Engineer: The binder covers a surface of strands, a flanking helix and nearby loops on a SnoaL-like domain-containing protein from Helotiales.

The target sequence is: MAKSKTSEEVSVLAAIQSFSDAIKENSAESLRSLTLSSGSCTRTGINPSSHVNISQAELVGYISDAAKYGDIEGRFDPDEALVKVDGDLAMVWTAWTSFKAGEMTHKGRIVFVLAKSKDDGKWLIVSMPITWSPFE

The starting 85-residue minibinder, our current lead, is: HRPFDRSEFMALLFERQEARLLLRRLKRRGDPDAAEEIARLEELIRALDKRIKRMMERSGSPDEVRSLVRFFQLMHPPDYDENDR

Predicted starting complex, target first:
Amino acid sequence: MAKSKTSEEVSVLAAIQSFSDAIKENSAESLRSLTLSSGSCTRTGINPSSHVNISQAELVGYISDAAKYGDIEGRFDPDEALVKVDGDLAMVWTAWTSFKAGEMTHKGRIVFVLAKSKDDGKWLIVSMPITWSPFE
Amino acid sequence: HRPFDRSEFMALLFERQEARLLLRRLKRRGDPDAAEEIARLEELIRALDKRIKRMMERSGSPDEVRSLVRFFQLMHPPDYDENDR
Repeated sequence: MAKSKTSEEVSVLAAIQSFSDAIKENSAESLRSLTLSSGSCTRTGINPSSHVNISQAELVGYISDAAKYGDIEGRFDPDEALVKVDGDLAMVWTAWTSFKAGEMTHKGRIVFVLAKSKDDGKWLIVSMPITWSPFE
Repeated sequence: HRPFDRSEFMALLFERQEARLLLRRLKRRGDPDAAEEIARLEELIRALDKRIKRMMERSGSPDEVRSLVRFFQLMHPPDYDENDR
């Protein structure tokens, strides 16, 4: 049991992989299909005034422009990710590594919160708080 | 009026971040032979700061500039200058 993933856990991880692929492919259409527009992205800061929060719609709107500057990418290892699913709610806790032009730039820890869509049964990302490790 | 060039603005932000990262690594190493490179990077960062500030001031879309800056900040570790905005 501890080493096997359920079909729902596989589906949740596949949604995160599709999100990673959509960033790499510079696909705003794919990103919009995977994310709740009103959902939030948070990057933790050194103190409360330096936390950054944007909507997922804002992230999607700018990410295709940013990818033009060196092929940005975010990666995770689905075998190392912690996945929890309970009904229509899911969480993925994972290391997340940023790449630019194929070279790792920095890494951190992200949590993805997902909700199962009533319309098609697909998993939709509703928030993604991240903390980046200090520069190394 | 000139249109705000999102591509150029983002390129300047990425270039400044790369320079800041390299500067931090050099200072952490403490190599006495790196003083000239440290000074060069500090001057480069100052020059990029001025170019970025000028683009922000000339923009006809201050809300878009703010959103781009916050998007860039989301994608990168925090640094000291972000806390003084």

Analyst: Structures and outcomes alike are computed, so each verdict rests on a predicted interface rather than an assay.

Engineer: Binder R28, in helix 1, grazes target E136, and R70, in helix 3, rests on target V52. Does R28→G with R70→G improve affinity?

Analyst: No, predicted affinity drops. G28 has no stable contact and G70 only brushes target V52 and I54, though binder S67 gains a hydrogen bond to target E58. Glycine may cost both packing and helix stability.

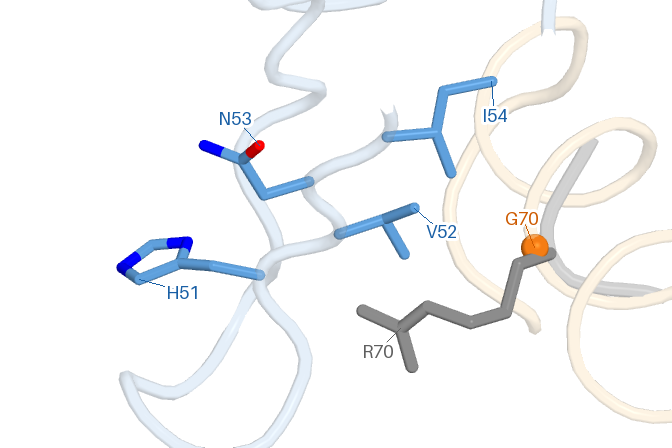
R70→G beside target V52 and I54, with the old side chain gray, the new orange and target residues blue. In every panel, a dashed line is a polar contact in that particular model; some don't hold up in repeat predictions, and the text doesn't count them.

Engineer: Is binding diminished in the variant with R70→Y, again at target V52, and E82→D, at a loop position with no lasting contact?

Analyst: Yes, predicted binding is diminished. Y70 lies against target V52 and I54, and binder Y80 reaches target I46. These added contacts do not explain the decline.

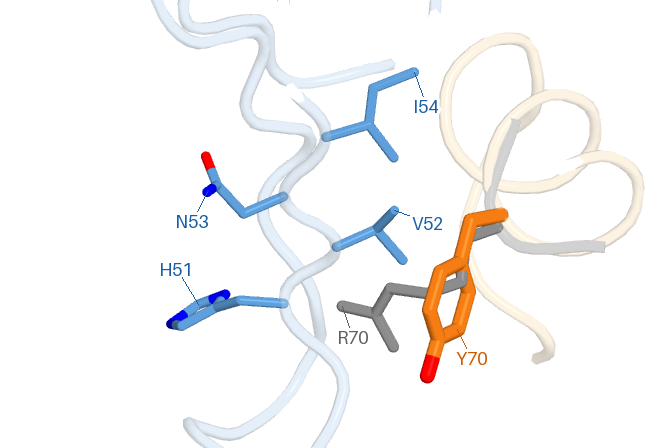
R70→Y beside target V52, N53 and I54.

Engineer: Binder R6 touches target Y62, forms a salt bridge with D65 and has a backbone hydrogen bond with Y69, while R28 skims target E136. Characterise the outcome of R6→F with R28→D.

Analyst: Impaired binding is predicted, with no reliable placement of the binder. Phenylalanine cannot keep the salt bridge, which may contribute.

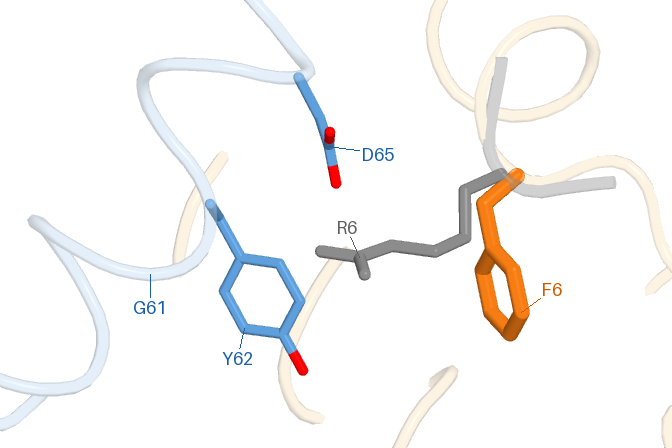
R6→F overlaid on the earlier design's pose, near target Y62 and D65.

Engineer: Binder E8 and R25 just reach target Y69 and E136 respectively, and S67 sits against target Y62. Are E8→M, R25→N and S67→L likely to hurt the interaction?

Analyst: Yes, they are predicted to hurt it badly. The binding geometry is uncertain, so contacts cannot show which mutation is responsible.

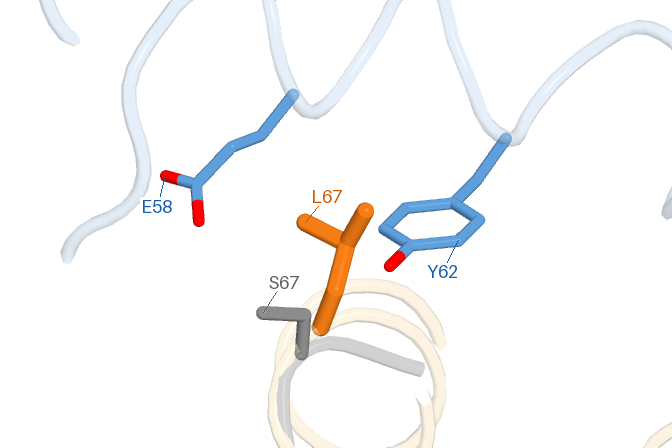
S67→L overlaid on the earlier design's pose, near target E58 and Y62.

Engineer: Binder S7 has a backbone hydrogen bond with target Y69. In the binder's loop, H76 has one with target R43 and touches H106, while P77 lies against target H106, W132 and F135. If we make S7→F, H76→W and P77→L, do we lose affinity?

Analyst: Yes, computed affinity falls sharply, and no dependable pose emerges. Proline may hold the loop in shape against those rings, though its effect is not isolated.

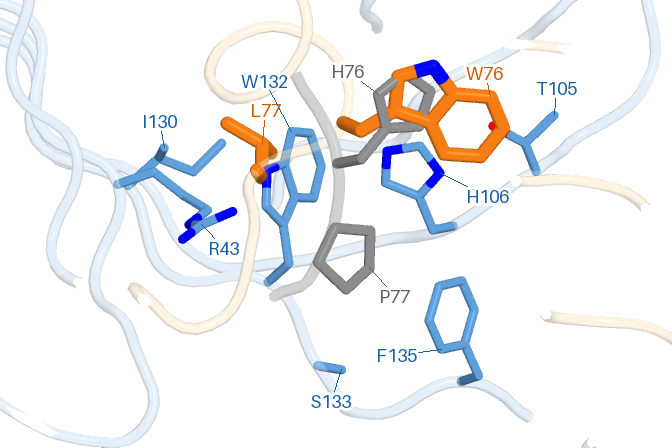
H76→W and P77→L overlaid on the earlier design's pose, near target H106, W132 and F135.

Engineer: Binder F71 nestles among target I54, L59, Y62, I63 and A66. Is binding lost with F71→L plus P77→L, which replaces the proline at target W132?

Analyst: Yes, modelled binding declines steeply, leaving the pose unresolved. P77→L recurs in a large loss, which casts suspicion on it without clearing F71→L.

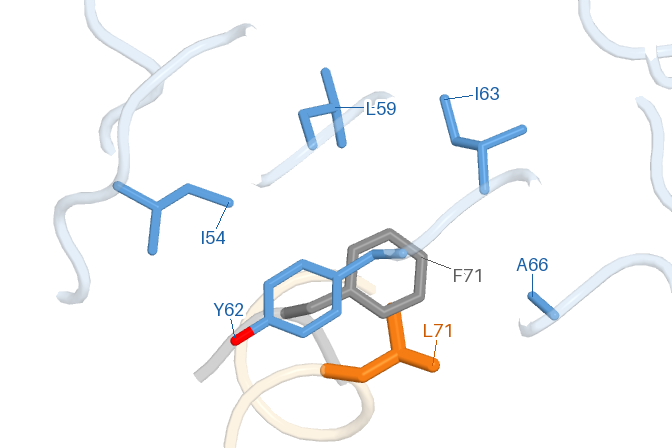
F71→L among target I54, L59, Y62, I63 and A66.

Engineer: Does affinity improve with R70→Y, at target V52, and F71→V, in the patch around target L59 and Y62?

Analyst: No, predicted affinity drops greatly, and the binder has no convincing placement. R70→Y appeared in a milder loss, so valine may be too small for this hydrophobic patch.

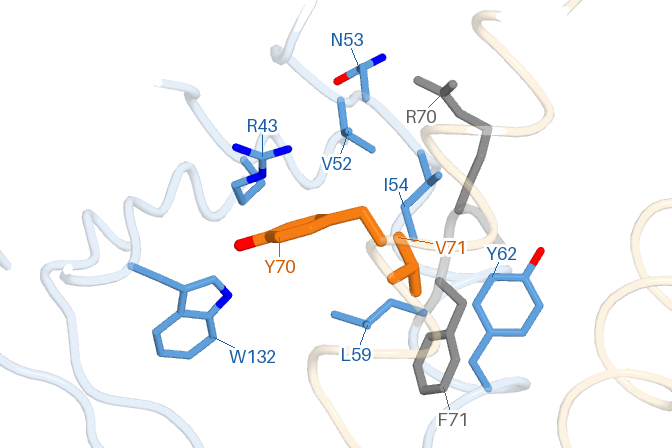
F71→V and R70→Y near target V52, I54, L59 and Y62.

Engineer: Binder M75 has a backbone hydrogen bond with target H106, while E82 has no regular partner. Characterise M75→E with E82→N.

Analyst: Severely impaired binding is predicted, without a trustworthy pose. A plausible cause is the cost of burying glutamate's charge near hydrophobic target residues.

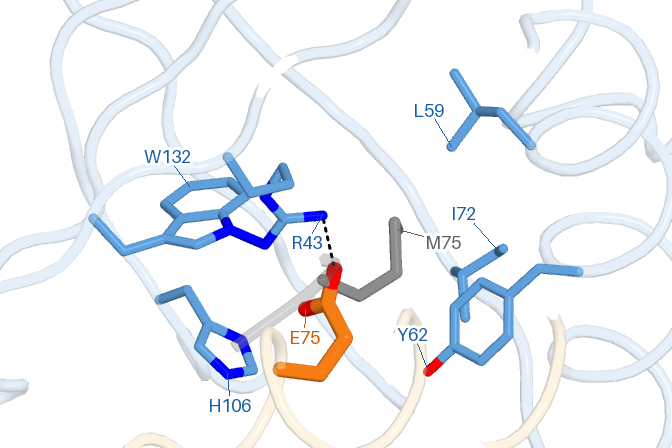
M75→E near target L59, Y62, H106 and W132.

Engineer: Is R70→Y, at target V52, likely to hurt when paired with P77→M, at target H106, W132 and F135?

Analyst: Yes, the expected harm is large, and the pose is unclear. Methionine, like leucine, is hydrophobic but lacks proline's ring, again suggesting that loop shape matters.

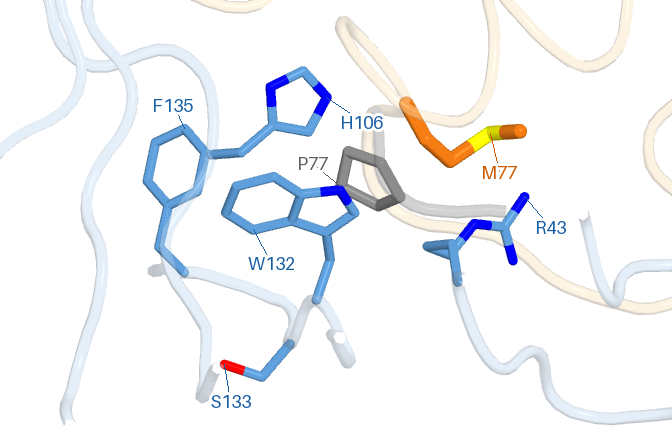
P77→M near target H106, W132 and F135.

Engineer: Binder E18 forms a salt bridge with target K100, L21 touches target F135, and H76 meets target R43 and H106. If we make E18→D, L21→V and H76→Y, do we lose affinity?

Analyst: Yes, predicted affinity falls a long way, with no settled geometry. The shorter helix 1 side chains may not reach their partners, but the tyrosine could also contribute.

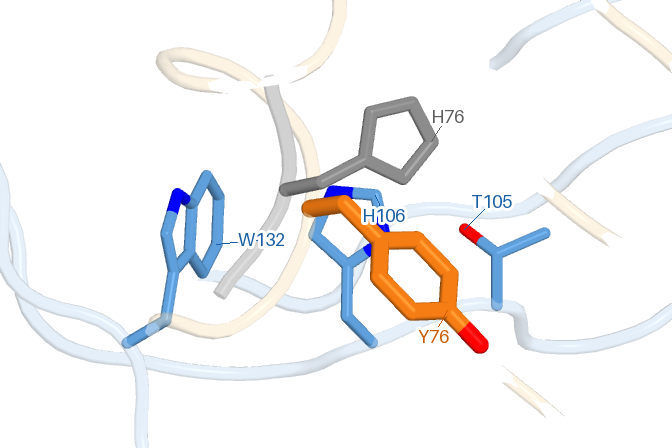
H76→Y near target T105, H106 and W132.

Engineer: Binder L13 has no persistent contact, R70 rests on target V52, and H76 meets target R43 and H106. Is binding lost with L13→Q, R70→K and H76→F?

Analyst: No, a gain is predicted, and this variant becomes the current lead. Q13 stays unengaged, K70 shifts to target I54, and F76 keeps the histidine's contacts. Binder M10 adds packing against target D65 and A66. A nonpolar ring may suit position 76, but no single mutation can take the credit.

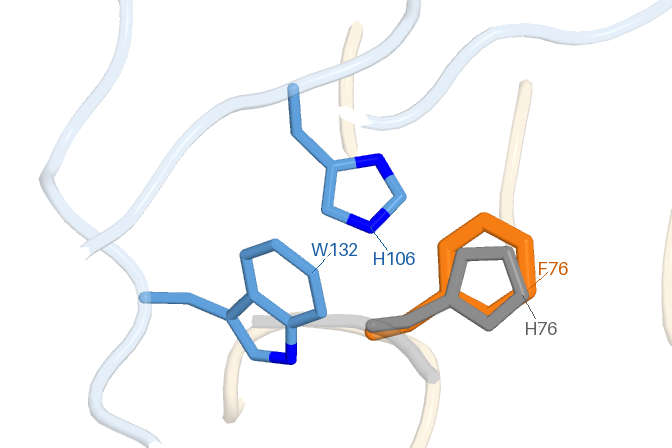
H76→F beside target H106 and W132.

Engineer: Binder Q73 touches target V52 and has a backbone hydrogen bond with R43. Binder L74 has one with target W132 and sits against C41, T42, R43 and I54. Does Q73→D with L74→F improve affinity?

Analyst: Yes, computed affinity improves, and both mutations join the current lead. Those contacts persist, and F74 also reaches target L59 and I130, although binder S7 loses its hydrogen bonds to target Y69. The larger ring probably fills the hollow over the strands better, and aspartate may complement target R43.

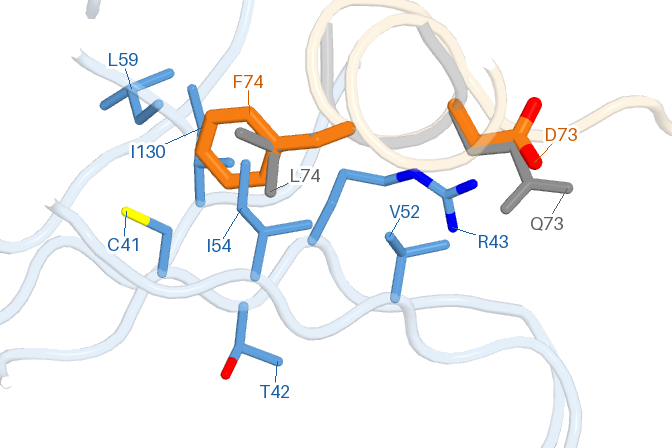
L74→F and Q73→D among target R43, V52, I54, L59 and I130.

Engineer: Binder E18 pairs with target K100, R24 grazes target P134 and F135, and R25 now hydrogen-bonds to the backbone of target T105. Is binding diminished in the E18→V, R24→A, R25→S variant?

Analyst: Yes, predicted binding is greatly diminished. V18 touches target E103 and A24 touches target F135, while S25 has no stable partner. The new packing apparently cannot replace the salt bridge and hydrogen bond along this charged edge.

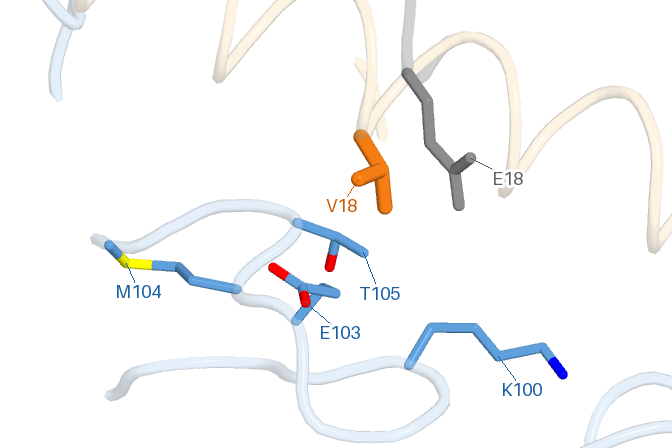
E18→V near target K100 and E103.

Engineer: Binder Q17 makes no sustained contact, and F71 now lies against target L59, Y62, I63 and A66. Characterise Q17→L with F71→I.

Analyst: Improved binding is predicted, so both carry forward into the current lead. L17 leans on target K100, and I71 meets target I54, E58, L59 and Y62. Binder S7 regains its bonds to target Y69, and Q13 hydrogen-bonds to target Y62. Leucine may suit the lysine's hydrocarbon stem. Isoleucine may fit better than leucine or valine at 71, but those came with different mutations in an earlier design.

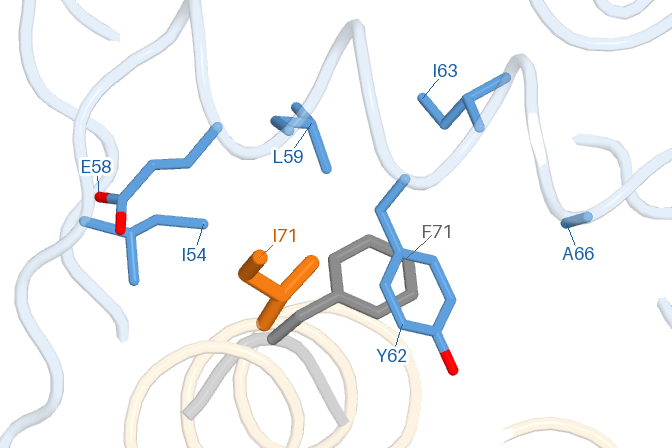
F71→I among target I54, E58, L59 and Y62.

Engineer: Binder L21 now touches target K100, E103, T105 and F135, and S67 hydrogen-bonds to target E58. Are L21→V and S67→M likely to hurt?

Analyst: Yes, they are expected to weaken the interaction. V21 retains only target T105 and F135, and M67 touches target E58 without the hydrogen bond. Either loss could matter.

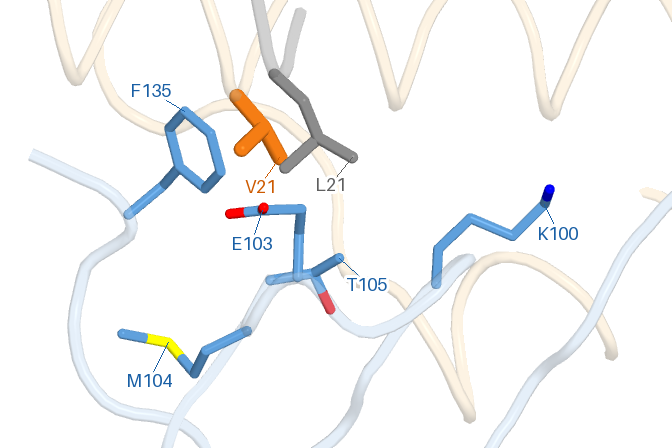
L21→V near target K100, E103, T105 and F135.

Engineer: Binder R6 pairs with target D65, and F14 sits among target Y62, A66, Y69, I72 and K100. If we make R6→K and F14→H, do we lose affinity?

Analyst: Yes, modelled affinity falls. K6 hardly reaches target D65. H14 hydrogen-bonds to target Y62 and K100 but packs against only Y69 and K100. The new polar bonds seem not to repay the lost salt bridge and hydrophobic contact.

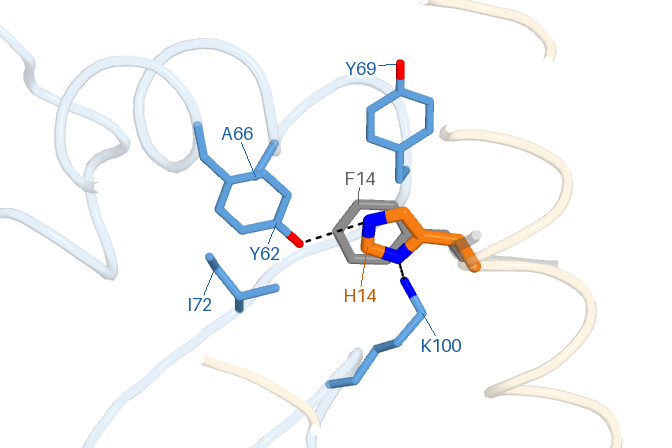
F14→H among target Y62, A66, Y69, I72 and K100.

Engineer: Binder S7 hydrogen-bonds to target K68 and Y69, and M75 now rests against target L59 and Y62. Is binding lost with S7→D and M75→L?

Analyst: Yes, predicted binding declines sharply. D7 forms a salt bridge with target K68 and still bonds to Y69, and L75 keeps both partners, so local contacts do not explain it. Binder Q13 and F14 lose target Y62, and M10 loses target A66, suggesting that helix 1 shifts.

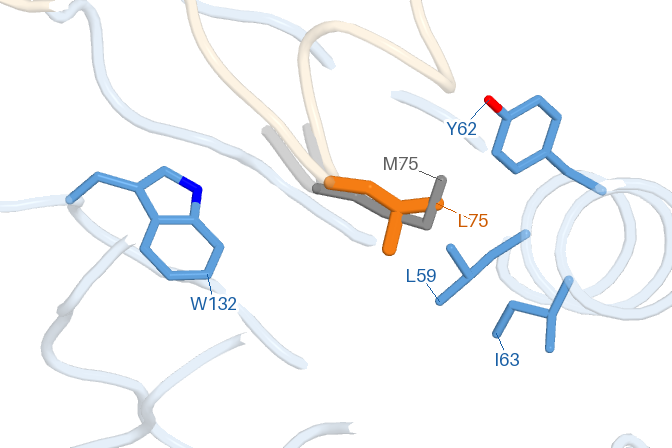
M75→L near target L59, Y62, I63 and W132.

Engineer: Which design is best overall?

Analyst: The current lead, carrying L13→Q, Q17→L, R70→K, F71→I, Q73→D, L74→F and H76→F. It is predicted to bind far better than the start, with a confidently modelled interface.

Its sequence is: HRPFDRSEFMALQFERLEARLLLRRLKRRGDPDAAEEIARLEELIRALDKRIKRMMERSGSPDEVRSLVKIFDFMFPPDYDENDR

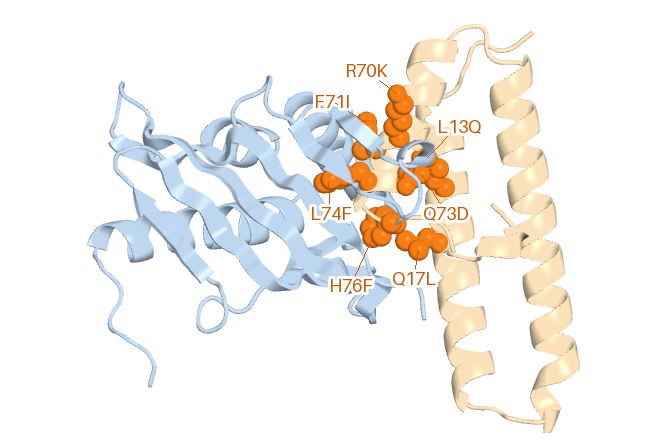
The final complex, with the target pale blue, the binder pale orange and side chains that differ from the start as orange spheres.

Engineer: What does this target want from a binder?

Analyst: The predictions favor a hydrophobic centre on helix 3, with I71 and M75 against target L59 and Y62, and aromatic F74 reaching target M128 and I130. Beside them, acidic D73 pairs with target R43. In the binder's loop, they favor nonpolar F76 and rigid P77 at target H106.

Along helix 1, they favor hydrophobic M10 and F14 against target Y62 and Y69, and leucines at 17 and 21 against target K100. Salt bridges line the rim, joining binder R6 to target D65, E18 to target K100, and R24 and R25 to target E103. Small serines at 7 and 67 supply hydrogen bonds.

Because the mutations come in groups, each preference is an inference. Still, the predictions argue against replacing binder P77, M75 or those serines, putting glycine or tyrosine at 70, shortening L21, or giving up the rim's salt bridges.